Editing a nanobody against a Thermomonas SRPBCC protein

The target is an SRPBCC family protein from Thermomonas: MANRNWVLAGMLVALPAIAEDVAFEGHTLEVDASREARPIMGMRGTRYSIPGSASQIVGRVQYCAAQQPAAITIESVDAEAGRLVAGSRAAYRQKGRRSVRARMTVETGEGNFLVVFTDLATASADTGGFAPLIQQDGAGWESALEAVIGIEQPLLDCMFR

The starting nanobody, numbered sequentially along its chain: QVQLQESGGGLVQAGDSLRLSCAASGRTSSIRVTGWFRQAPGKEREFVAGILWPNGNTHYADFVKGRFTISRDNVKNTVYLQMNSLKPEDTAVYYCAARNRFLLNSKPEKYDYWGQGTQVTVSS

Predicted complex (target, then binder):
Amino acid sequence: MANRNWVLAGMLVALPAIAEDVAFEGHTLEVDASREARPIMGMRGTRYSIPGSASQIVGRVQYCAAQQPAAITIESVDAEAGRLVAGSRAAYRQKGRRSVRARMTVETGEGNFLVVFTDLATASADTGGFAPLIQQDGAGWESALEAVIGIEQPLLDCMFR
Amino acid sequence: QVQLQESGGGLVQAGDSLRLSCAASGRTSSIRVTGWFRQAPGKEREFVAGILWPNGNTHYADFVKGRFTISRDNVKNTVYLQMNSLKPEDTAVYYCAARNRFLLNSKPEKYDYWGQGTQVTVSS
């Protein structure tokens, strides 16, 4: 009765209109499946355990990110909230030279941290402009995300040193 | 660099259990991930399970979820694959592989180091 309307044709879409989760190389992608292009809205990694308070861990993230000035530009650090926000970028090859950029957010808790990438975009030398990553065959999203994961690796190596 | 040696394979009957071991030596401090792969005759090598070295996070292929468990002994630098409720379709050479990056992924070409493999044969 009312539960059918409340459960609602919109809610019967197995995924929220907001996101679909897709596994990719040990990460979870957030894809907007409500749009035909299937833009990739975000990518989150594993929640890592590491000794320390949230503020101590974010301080270590700040130090480790600063070791990669070509790939990571720190935009804000909030030790009380346990959050660091940075711009990130990498070059890669896919039928020529390409660039990928993403907003990198690191959320820290007591004894843990999580790296999340959002605002994912790619550009070719031919187009000159950044466009969102889309989960479509032939769009090259796999290679772009591999490059973003490549940004993550030296950060993680520093964190676990 | 890194040397990997599998052991624990053998011939068992359907429903039996086996425990595979992967001992790592050499520059083991560079290892971030160990994965198990398998290859049946005429098939491509396929991912079975993986484990992150620093924190023990695990990932499993869908076909083995619930039956196999990957674990690690930090002191011995050894990774185990506990295989329960074995089926004839689990018959394969099982390979241990390691990589210097934190990805838990299923693609064999992403792994830097490989063992020689250990045969598992499950009879009806």
């Amino acid at each position: 009765m009312a539960n059918r309307n409340w459960v609602l044709a919109g809610m019967l879409v197995a995924l929220p209109a907001i996101a679909e989760d897709v596994a990719f190389e040990g990460h979870t992608l957030e894809v907007d499946a409500s749009r035909e292009a299937r833009p990739i809205m975000g990518m989150r990694g594993t929640r890592y355990s590491i000794p320390g308070s949230a503020s101590q861990i974010v301080g270590r993230v700040q130090y480790c990110a600063a070791q990669q000035p070509a790939a990571i530009t720190i935009e804000s650090v909030d030790a009380e909230a346990g959050r660091l926000v940075a711009g990130s970028r990498a070059a890669y090859r896919q039928k020529g030279r390409r660039s990928v950029r993403a907003r990198m957010t690191v959320e820290t808790g007591e004894g843990n941290f999580l790296v999340v990438f959002t605002d994912l975009a790619t550009a070719s030398a031919d187009t000159g402009g950044f466009a969102p990553l889309i989960q479509q065959d032939g769009a090259g999203w796999e290679s772009a995300l591999e490059a973003v994961i490549g940004i993550e690796q030296p950060l993680l190596d520093c964190m676990f040193r | 660099q890194v040397q990997l040696q599998e052991s624990g394979g053998g011939l068992v009957q359907a429903g039996d259990s086996l425990r595979l071991s992967c001992a790592a030596s050499g520059r083991t401090s560079s290892i971030r991930v160990t994965g198990w792969f398998r290859q049946a005759p005429g098939k491509e090598r396929e991912f079975v399970a993986g484990i992150l070295w620093p924190n023990g996070n695990t990932h499993y292929a869908d076909f083995v979820k619930g039956r196999f468990t990957i674990s690690r002994d930090n002191v011995k630098n050894t990774v185990y694959l506990q295989m329960n409720s074995l089926k004839p379709e689990d018959t394969a050479v099982y390979y241990c592989a390691a990589r210097n990056r934190f990805l838990l992924n299923s693609k064999p070409e992403k792994y830097d180091y490989w063992g020689q493999g250990t045969q598992v044969t499950v009879s009806s």

All structures and effects on binding here come from computed models of the complex, not from measurements.

Q: The nanobody's CDR3 loop rests Arg101 against target Gln153, while Leu104 hydrogen-bonds to target Gly26, backbone to backbone. Does histidine in place of Arg101, with tyrosine in place of Leu104, favour binding or disfavour it?

A: Disfavours it, the model predicts. No reliable pose emerges. Either ring may fit poorly where a flexible chain sat.

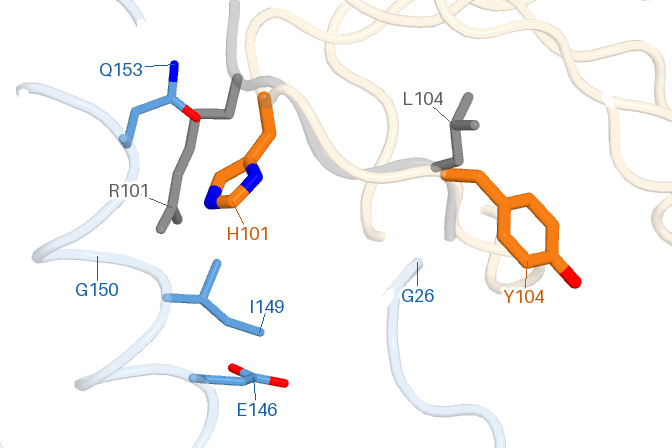
Histidine 101 and tyrosine 104 near target Gln153 and Gly26, with old side chains gray, new ones orange and target residues blue. The close-ups each come from a single predicted structure, whose polar contacts are dashed; the text counts only contacts that most of the models share.

Q: Leu52 in CDR2 packs against target Thr46 and Tyr48, and Asn105 in CDR3 against target Glu25. How would you describe the impact of glutamine in place of Leu52 and glycine in place of Asn105?

A: Negative, most likely. The predicted placement becomes uncertain, perhaps because glutamine suits the aromatic neighbour less well, or because glycine leaves nothing to meet Glu25.

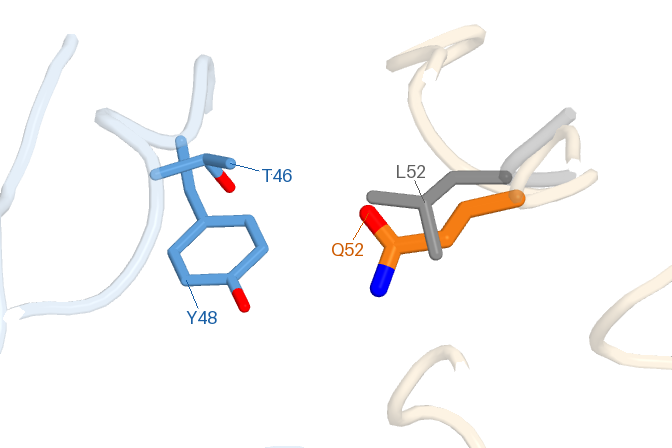
Glutamine 52 with target Thr46 and Tyr48.

Q: Asn57 in CDR2 touches target Thr46 and hydrogen-bonds to the backbone of target Arg47. Rate aspartate in place of Asn57, plus glutamine in place of Leu104, the Gly26 partner: helps, hurts, or neutral?

A: Helps, by prediction, and this variant becomes the running best. Asp57 hydrogen-bonds to both the backbone and side chain of target Ser49, while Gln104 only grazes Gly26. Binder Phe102 stops packing against Gln153, and binder Lys110 loses its salt bridge to Glu146. A carboxylate plausibly suits serine's hydrogen-bond donors, though either edit could account for the gain.

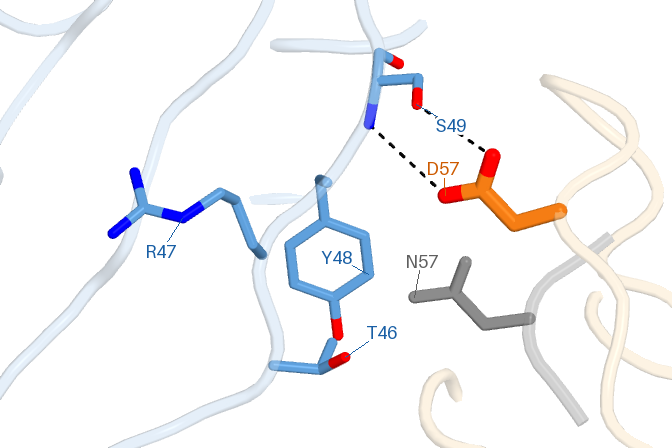
Aspartate 57 beside target Thr46, Arg47, Tyr48 and Ser49.

Q: Arg32 in CDR1 forms a salt bridge with target Asp157, and Asp57 now holds Ser49. Does lysine in place of Arg32, with glutamate in place of Asp57, favour binding or disfavour it?

A: Strongly disfavours it in the prediction, which finds no trustworthy pose. Both charges are preserved, so geometry is the suspect: glutamate may overreach Ser49, or lysine may fail to mimic arginine.

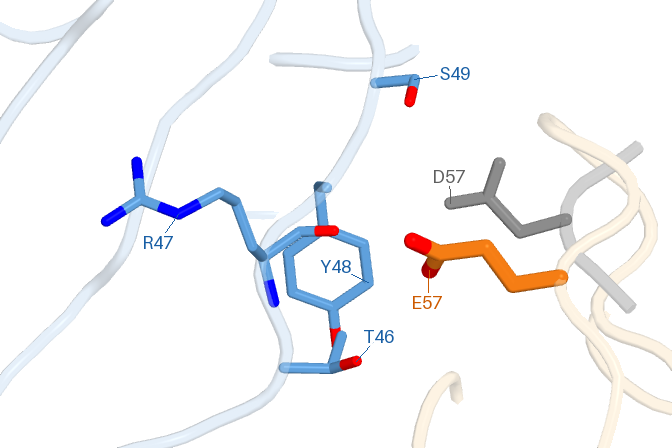
Glutamate 57 beside target Thr46 through Ser49.

Q: Asn55 in CDR2 also hydrogen-bonds to the Ser49 backbone, and it touches target Phe160. What is the impact of phenylalanine in place of Asn55 and leucine in place of its fellow Ser49 partner, Asp57?

A: Very negative, most likely. The model cannot settle on a complex. Neither new side chain can hydrogen-bond, which probably leaves Ser49 unsatisfied.

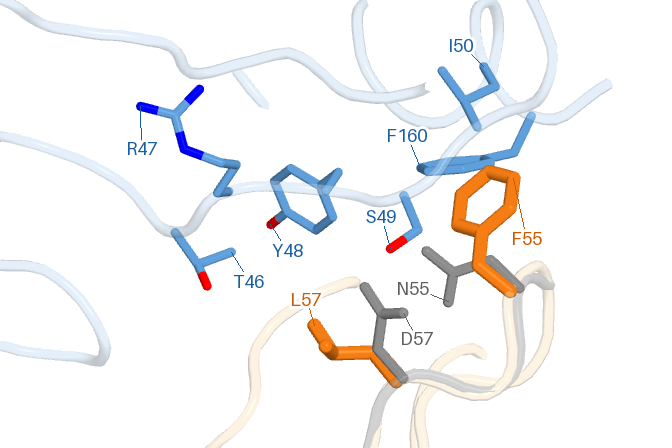
Phenylalanine 55 and leucine 57 laid onto the earlier pose, near target Ser49 and Phe160.

Q: Arg99 in CDR3 just brushes target Glu25. Rate lysine in place of Arg99, with tryptophan in place of Asn55 between Ser49 and Phe160: helps, hurts, or neutral?

A: Hurts badly, as modelled, with no dependable docking. The large indole may crowd asparagine's niche, although the lysine could also contribute.

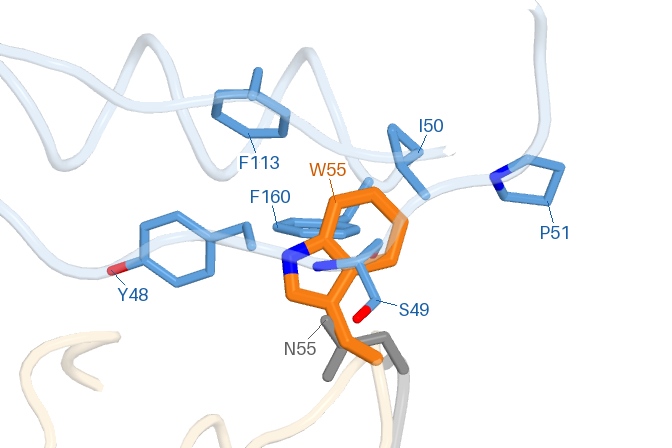
Tryptophan 55 laid onto the earlier pose, near target Ser49, Pro51 and Phe160.

Q: At the same two positions, does leucine in place of Asn55, with asparagine in place of Arg99, favour binding or disfavour it?

A: Heavily disfavours it, the model suggests, and the pose is unresolved. Leucine is close to asparagine in size, so losing the amide's bond to Ser49 would explain all three replacements at 55 better than bulk alone. Each came with a second edit, however.

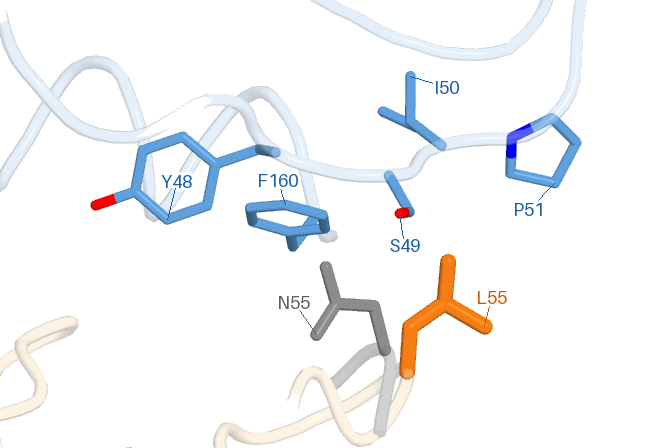
Leucine 55 laid onto the earlier pose, near target Ser49 and Phe160.

Q: Pro54 in CDR2 lies against target Phe160. How would you describe the impact of leucine in place of Pro54?

A: Sharply negative, most likely. This edit alone leaves the predicted complex in doubt. Proline probably offers both a compact surface for the aromatic ring and a rigid backbone that positions its neighbours.

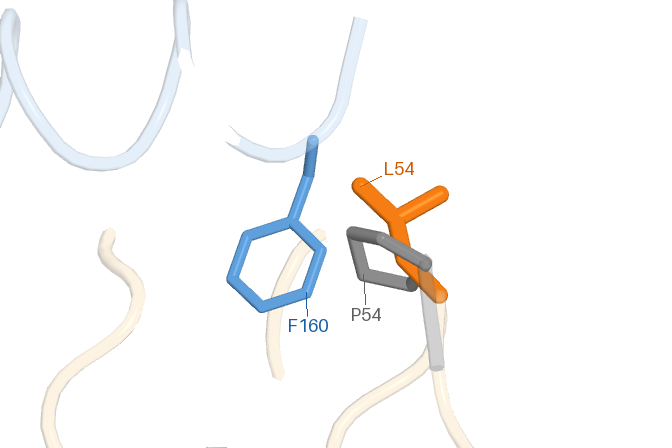
Leucine 54 with target Phe160.

Q: Ser29 in CDR1 has no lasting target contact. Phe102 in CDR3 packs against target Leu156, Asp157 and Phe160, and its backbone hydrogen-bonds to Gln153. Rate aspartate in place of Ser29 and asparagine in place of Phe102: helps, hurts, or neutral?

A: Helps, in the model, and both edits join the running best. Asp29 makes no steady contact either. Asn102 still touches Phe160, and its backbone bonds to Asp157. Binder Leu52 gains Phe160, Arg99 bonds to Gln153 and Arg101 packs against Asp157, while Arg32 loses its salt bridge. A smaller residue at 102 may let the loops reseat, but the edits are not tested apart.

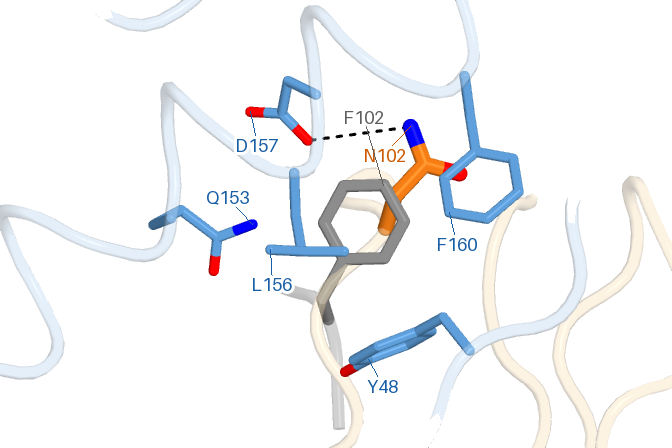
Asparagine 102 among target Gln153, Leu156, Asp157 and Phe160.

Q: Asp57 now packs against Tyr48 as well as holding Ser49, and Arg99 bonds to Gln153. Does leucine in place of Asp57, with phenylalanine in place of Arg99, favour binding or disfavour it?

A: Disfavours it by a wide predicted margin, and no convincing pose remains. Both edits remove hydrogen-bonding side chains, a plausible cause.

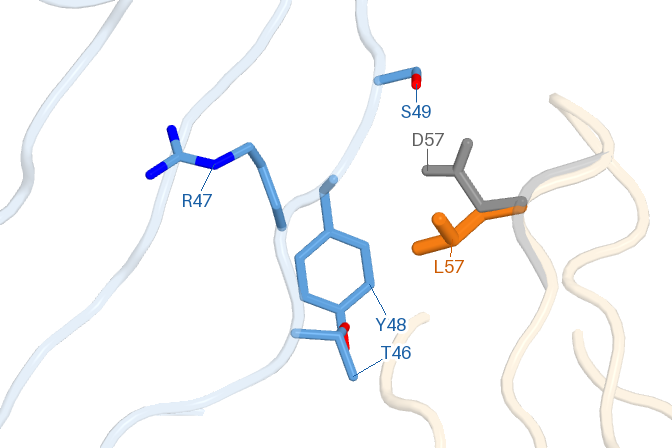
Leucine 57 laid onto the earlier pose, beside target Tyr48 and Ser49.

Q: Arg101 lies along target Gln153 and Asp157 and forms a salt bridge with the latter. What is the impact of tryptophan in place of Arg101?

A: Severely negative, most likely. The model cannot place the nanobody with any certainty. A neutral ring cannot pair with Asp157, and, as with histidine earlier, it lacks arginine's flexible reach along the helix.

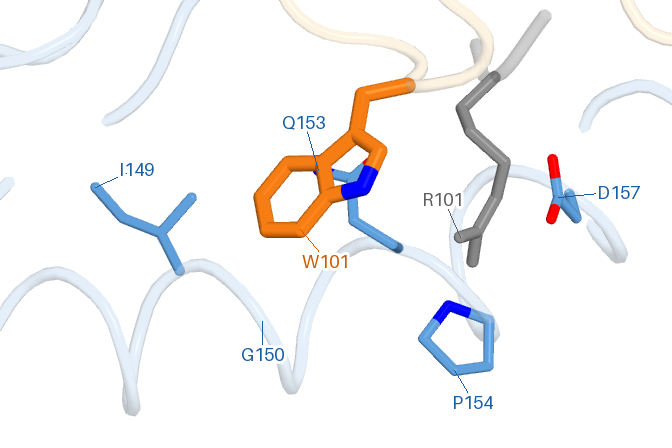
Tryptophan 101 near target Gln153, Pro154 and Asp157.

Q: Leu52 sits against target Tyr48 and Phe160. Gln104 now also touches Tyr48 and bonds to it through its own backbone. Rate valine in place of Leu52 and threonine in place of Gln104: helps, hurts, or neutral?

A: Hurts greatly, by prediction, leaving no clear binding arrangement. Both replacements are shorter and branch next to the backbone, so they may fall short of the aromatic rings or distort their loops.

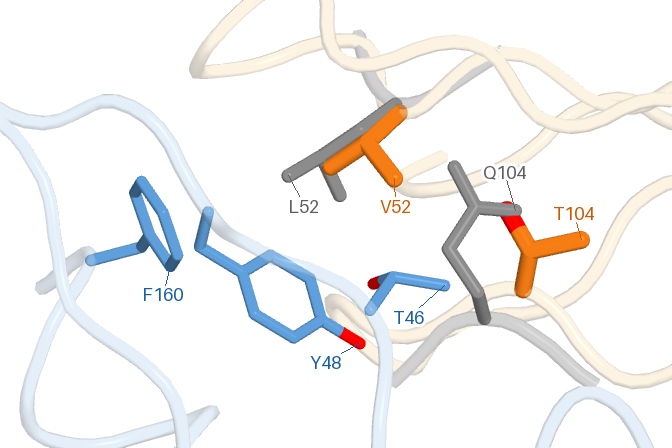
Threonine 104 and valine 52 laid onto the earlier pose, near target Thr46, Tyr48 and Phe160.

Q: Leu103 in CDR3 packs against Glu152, Gln153 and Leu156 on the target helix. Does glycine in place of Leu103 favour binding or disfavour it?

A: Strongly favours it, the model predicts, giving a new running best. Gly103 only skims Tyr48 and Leu156, and Arg101 loses its packing against Asp157 but keeps the salt bridge. Meanwhile the Asn102 backbone adds a bond to Gln153, Gln104 reaches Thr46, and binder Ser106 bonds to the Glu25 backbone. Removing the side chain probably gives the loop room or freedom to settle: a residue can touch the target and still hinder its neighbours.

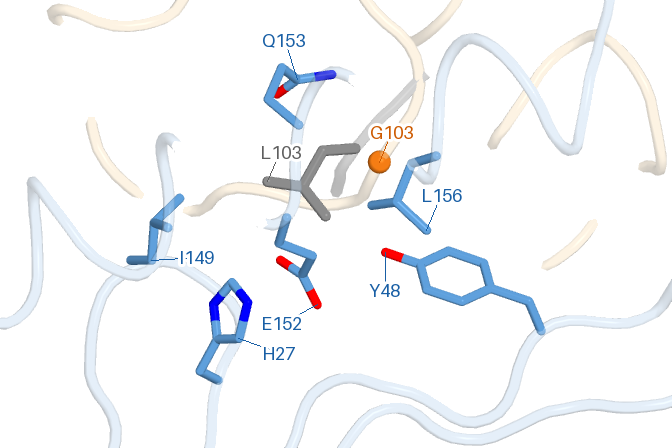
Glycine 103 near target Tyr48, Glu152, Gln153 and Leu156.

Q: Asn102 touches target Leu156 and Phe160, with backbone bonds to Gln153 and Asp157, and Asn105 hydrogen-bonds to target Glu25. How would you describe the impact of serine in place of Asn102 and aspartate in place of Asn105?

A: Deeply negative, most likely, with no credible pose. Aspartate would face a like charge at Glu25, and serine may be too small to keep the packing at 102.

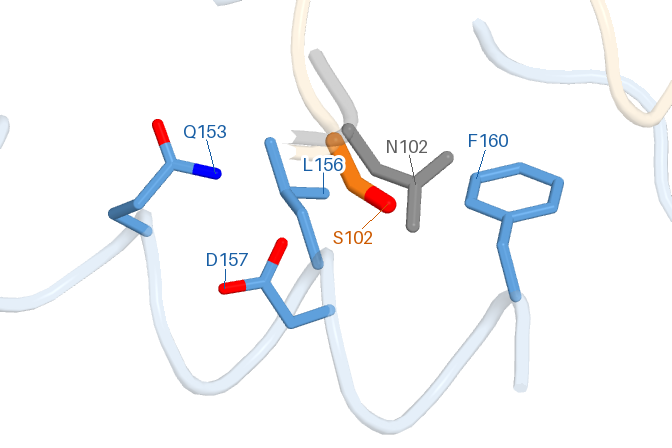
Serine 102 laid onto the earlier pose, near target Gln153, Leu156, Asp157 and Phe160.

Q: Ser106 in CDR3 nestles against target Glu25, bonding to its backbone and that of Gly26. Rate methionine in place of Ser106: helps, hurts, or neutral?

A: Hurts a great deal in the model, which loses track of the pose. Methionine has no hydroxyl and is probably too long for so close an approach.

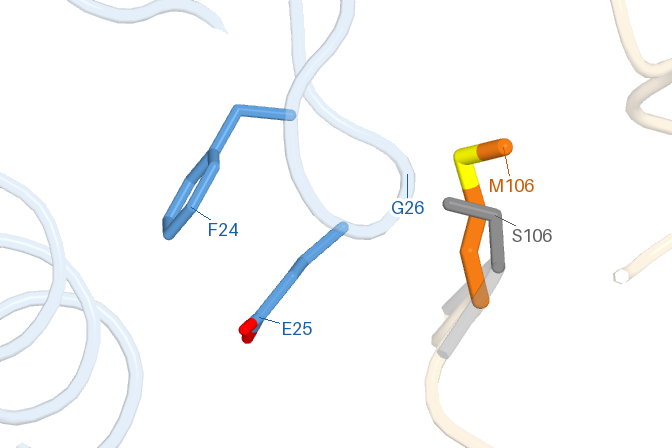
Methionine 106 beside target Phe24, Glu25 and Gly26.

Q: Asn105 bonds to target Glu25, and Lys107 in CDR3 forms salt bridges with Glu25 and Glu146. Does tyrosine in place of Asn105, with arginine in place of Lys107, favour binding or disfavour it?

A: Disfavours it, as computed. Arg107 keeps the salt bridges, while Tyr105 leaves Glu25 to pack against target His27 and Ile149 and bond to Glu152. Gln104 loses Thr46, and Ser106 its bond to the Glu25 backbone. The tyrosine may pull the loop out of position, though its effect is not isolated.

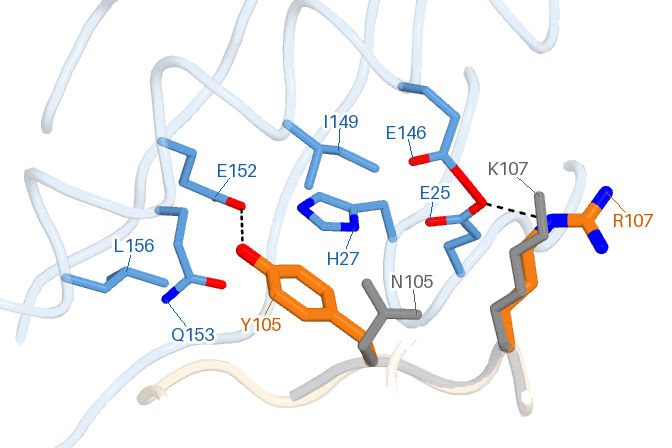
Tyrosine 105 and arginine 107 near target Glu25, His27, Glu146, Ile149 and Glu152.

Q: Lys110 in CDR3 again has a salt bridge to target Glu146 in the running best. What is the impact of asparagine in place of Lys110?

A: Negligible, most likely, and the edit is not kept. The modelled pose shifts, and Asn110 touches Glu25. Binder Arg101 swaps Asp157 for Glu146, Arg32 takes up Asp157, Arg99 trades Gln153 for Glu25, and His59 leaves Thr46. The new charge pairs seem to offset the losses.

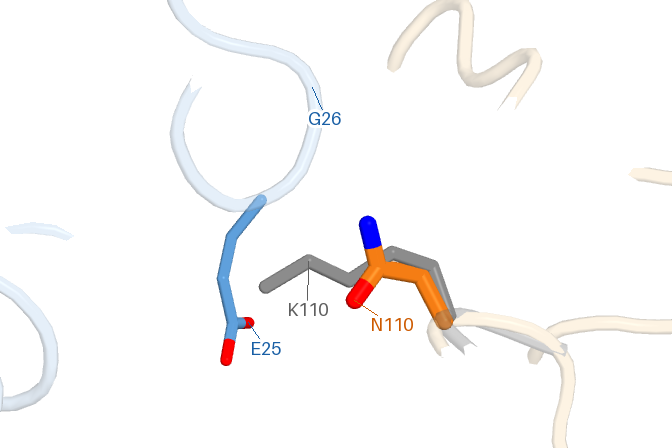
Asparagine 110 near target Glu25 and Gly26, with the old binder laid onto the new pose.

The best design overall carries Asp29, Asp57, Asn102, Gly103 and Gln104. It has a confidently modelled interface and is predicted to bind far better than the start: QVQLQESGGGLVQAGDSLRLSCAASGRTDSIRVTGWFRQAPGKEREFVAGILWPNGDTHYADFVKGRFTISRDNVKNTVYLQMNSLKPEDTAVYYCAARNRNGQNSKPEKYDYWGQGTQVTVSS

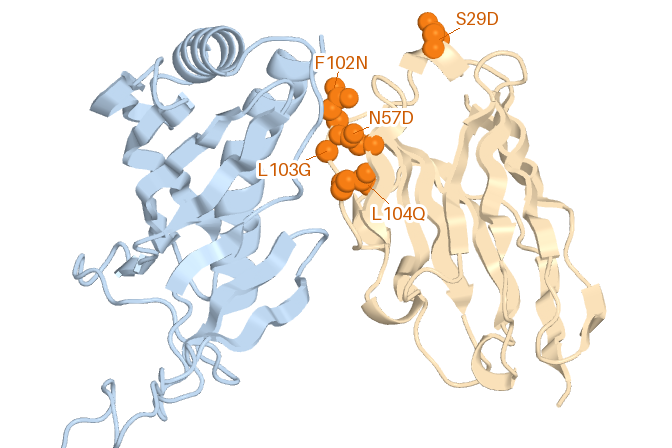
The final complex, with the target pale blue, the binder pale orange and side chains that differ from the start as orange spheres.

In CDR2, the predictions favour short polar side chains, Asn55 and Asp57, facing target Ser49, with Leu52 against Tyr48 and Phe160, and Pro54 against Phe160. In CDR3, they favour Arg99 and Arg101 at the helix's Gln153 and Asp157, and a compact Asn102 and Gly103, which let the backbone bond to that helix while Gln104 meets Thr46 and Tyr48. The acidic patch of Glu25 and Glu146 suits the hydrogen-bond donors Asn105 and Ser106 and a positive charge at 107, whereas Lys110 appears replaceable.

The predictions argue against hydrophobic replacements for these polar contacts, added bulk at 54, 103 or 106, and negative charge facing Glu25. The evidence is clearest at 54, 101, 103, 106 and 110, where edits were made alone.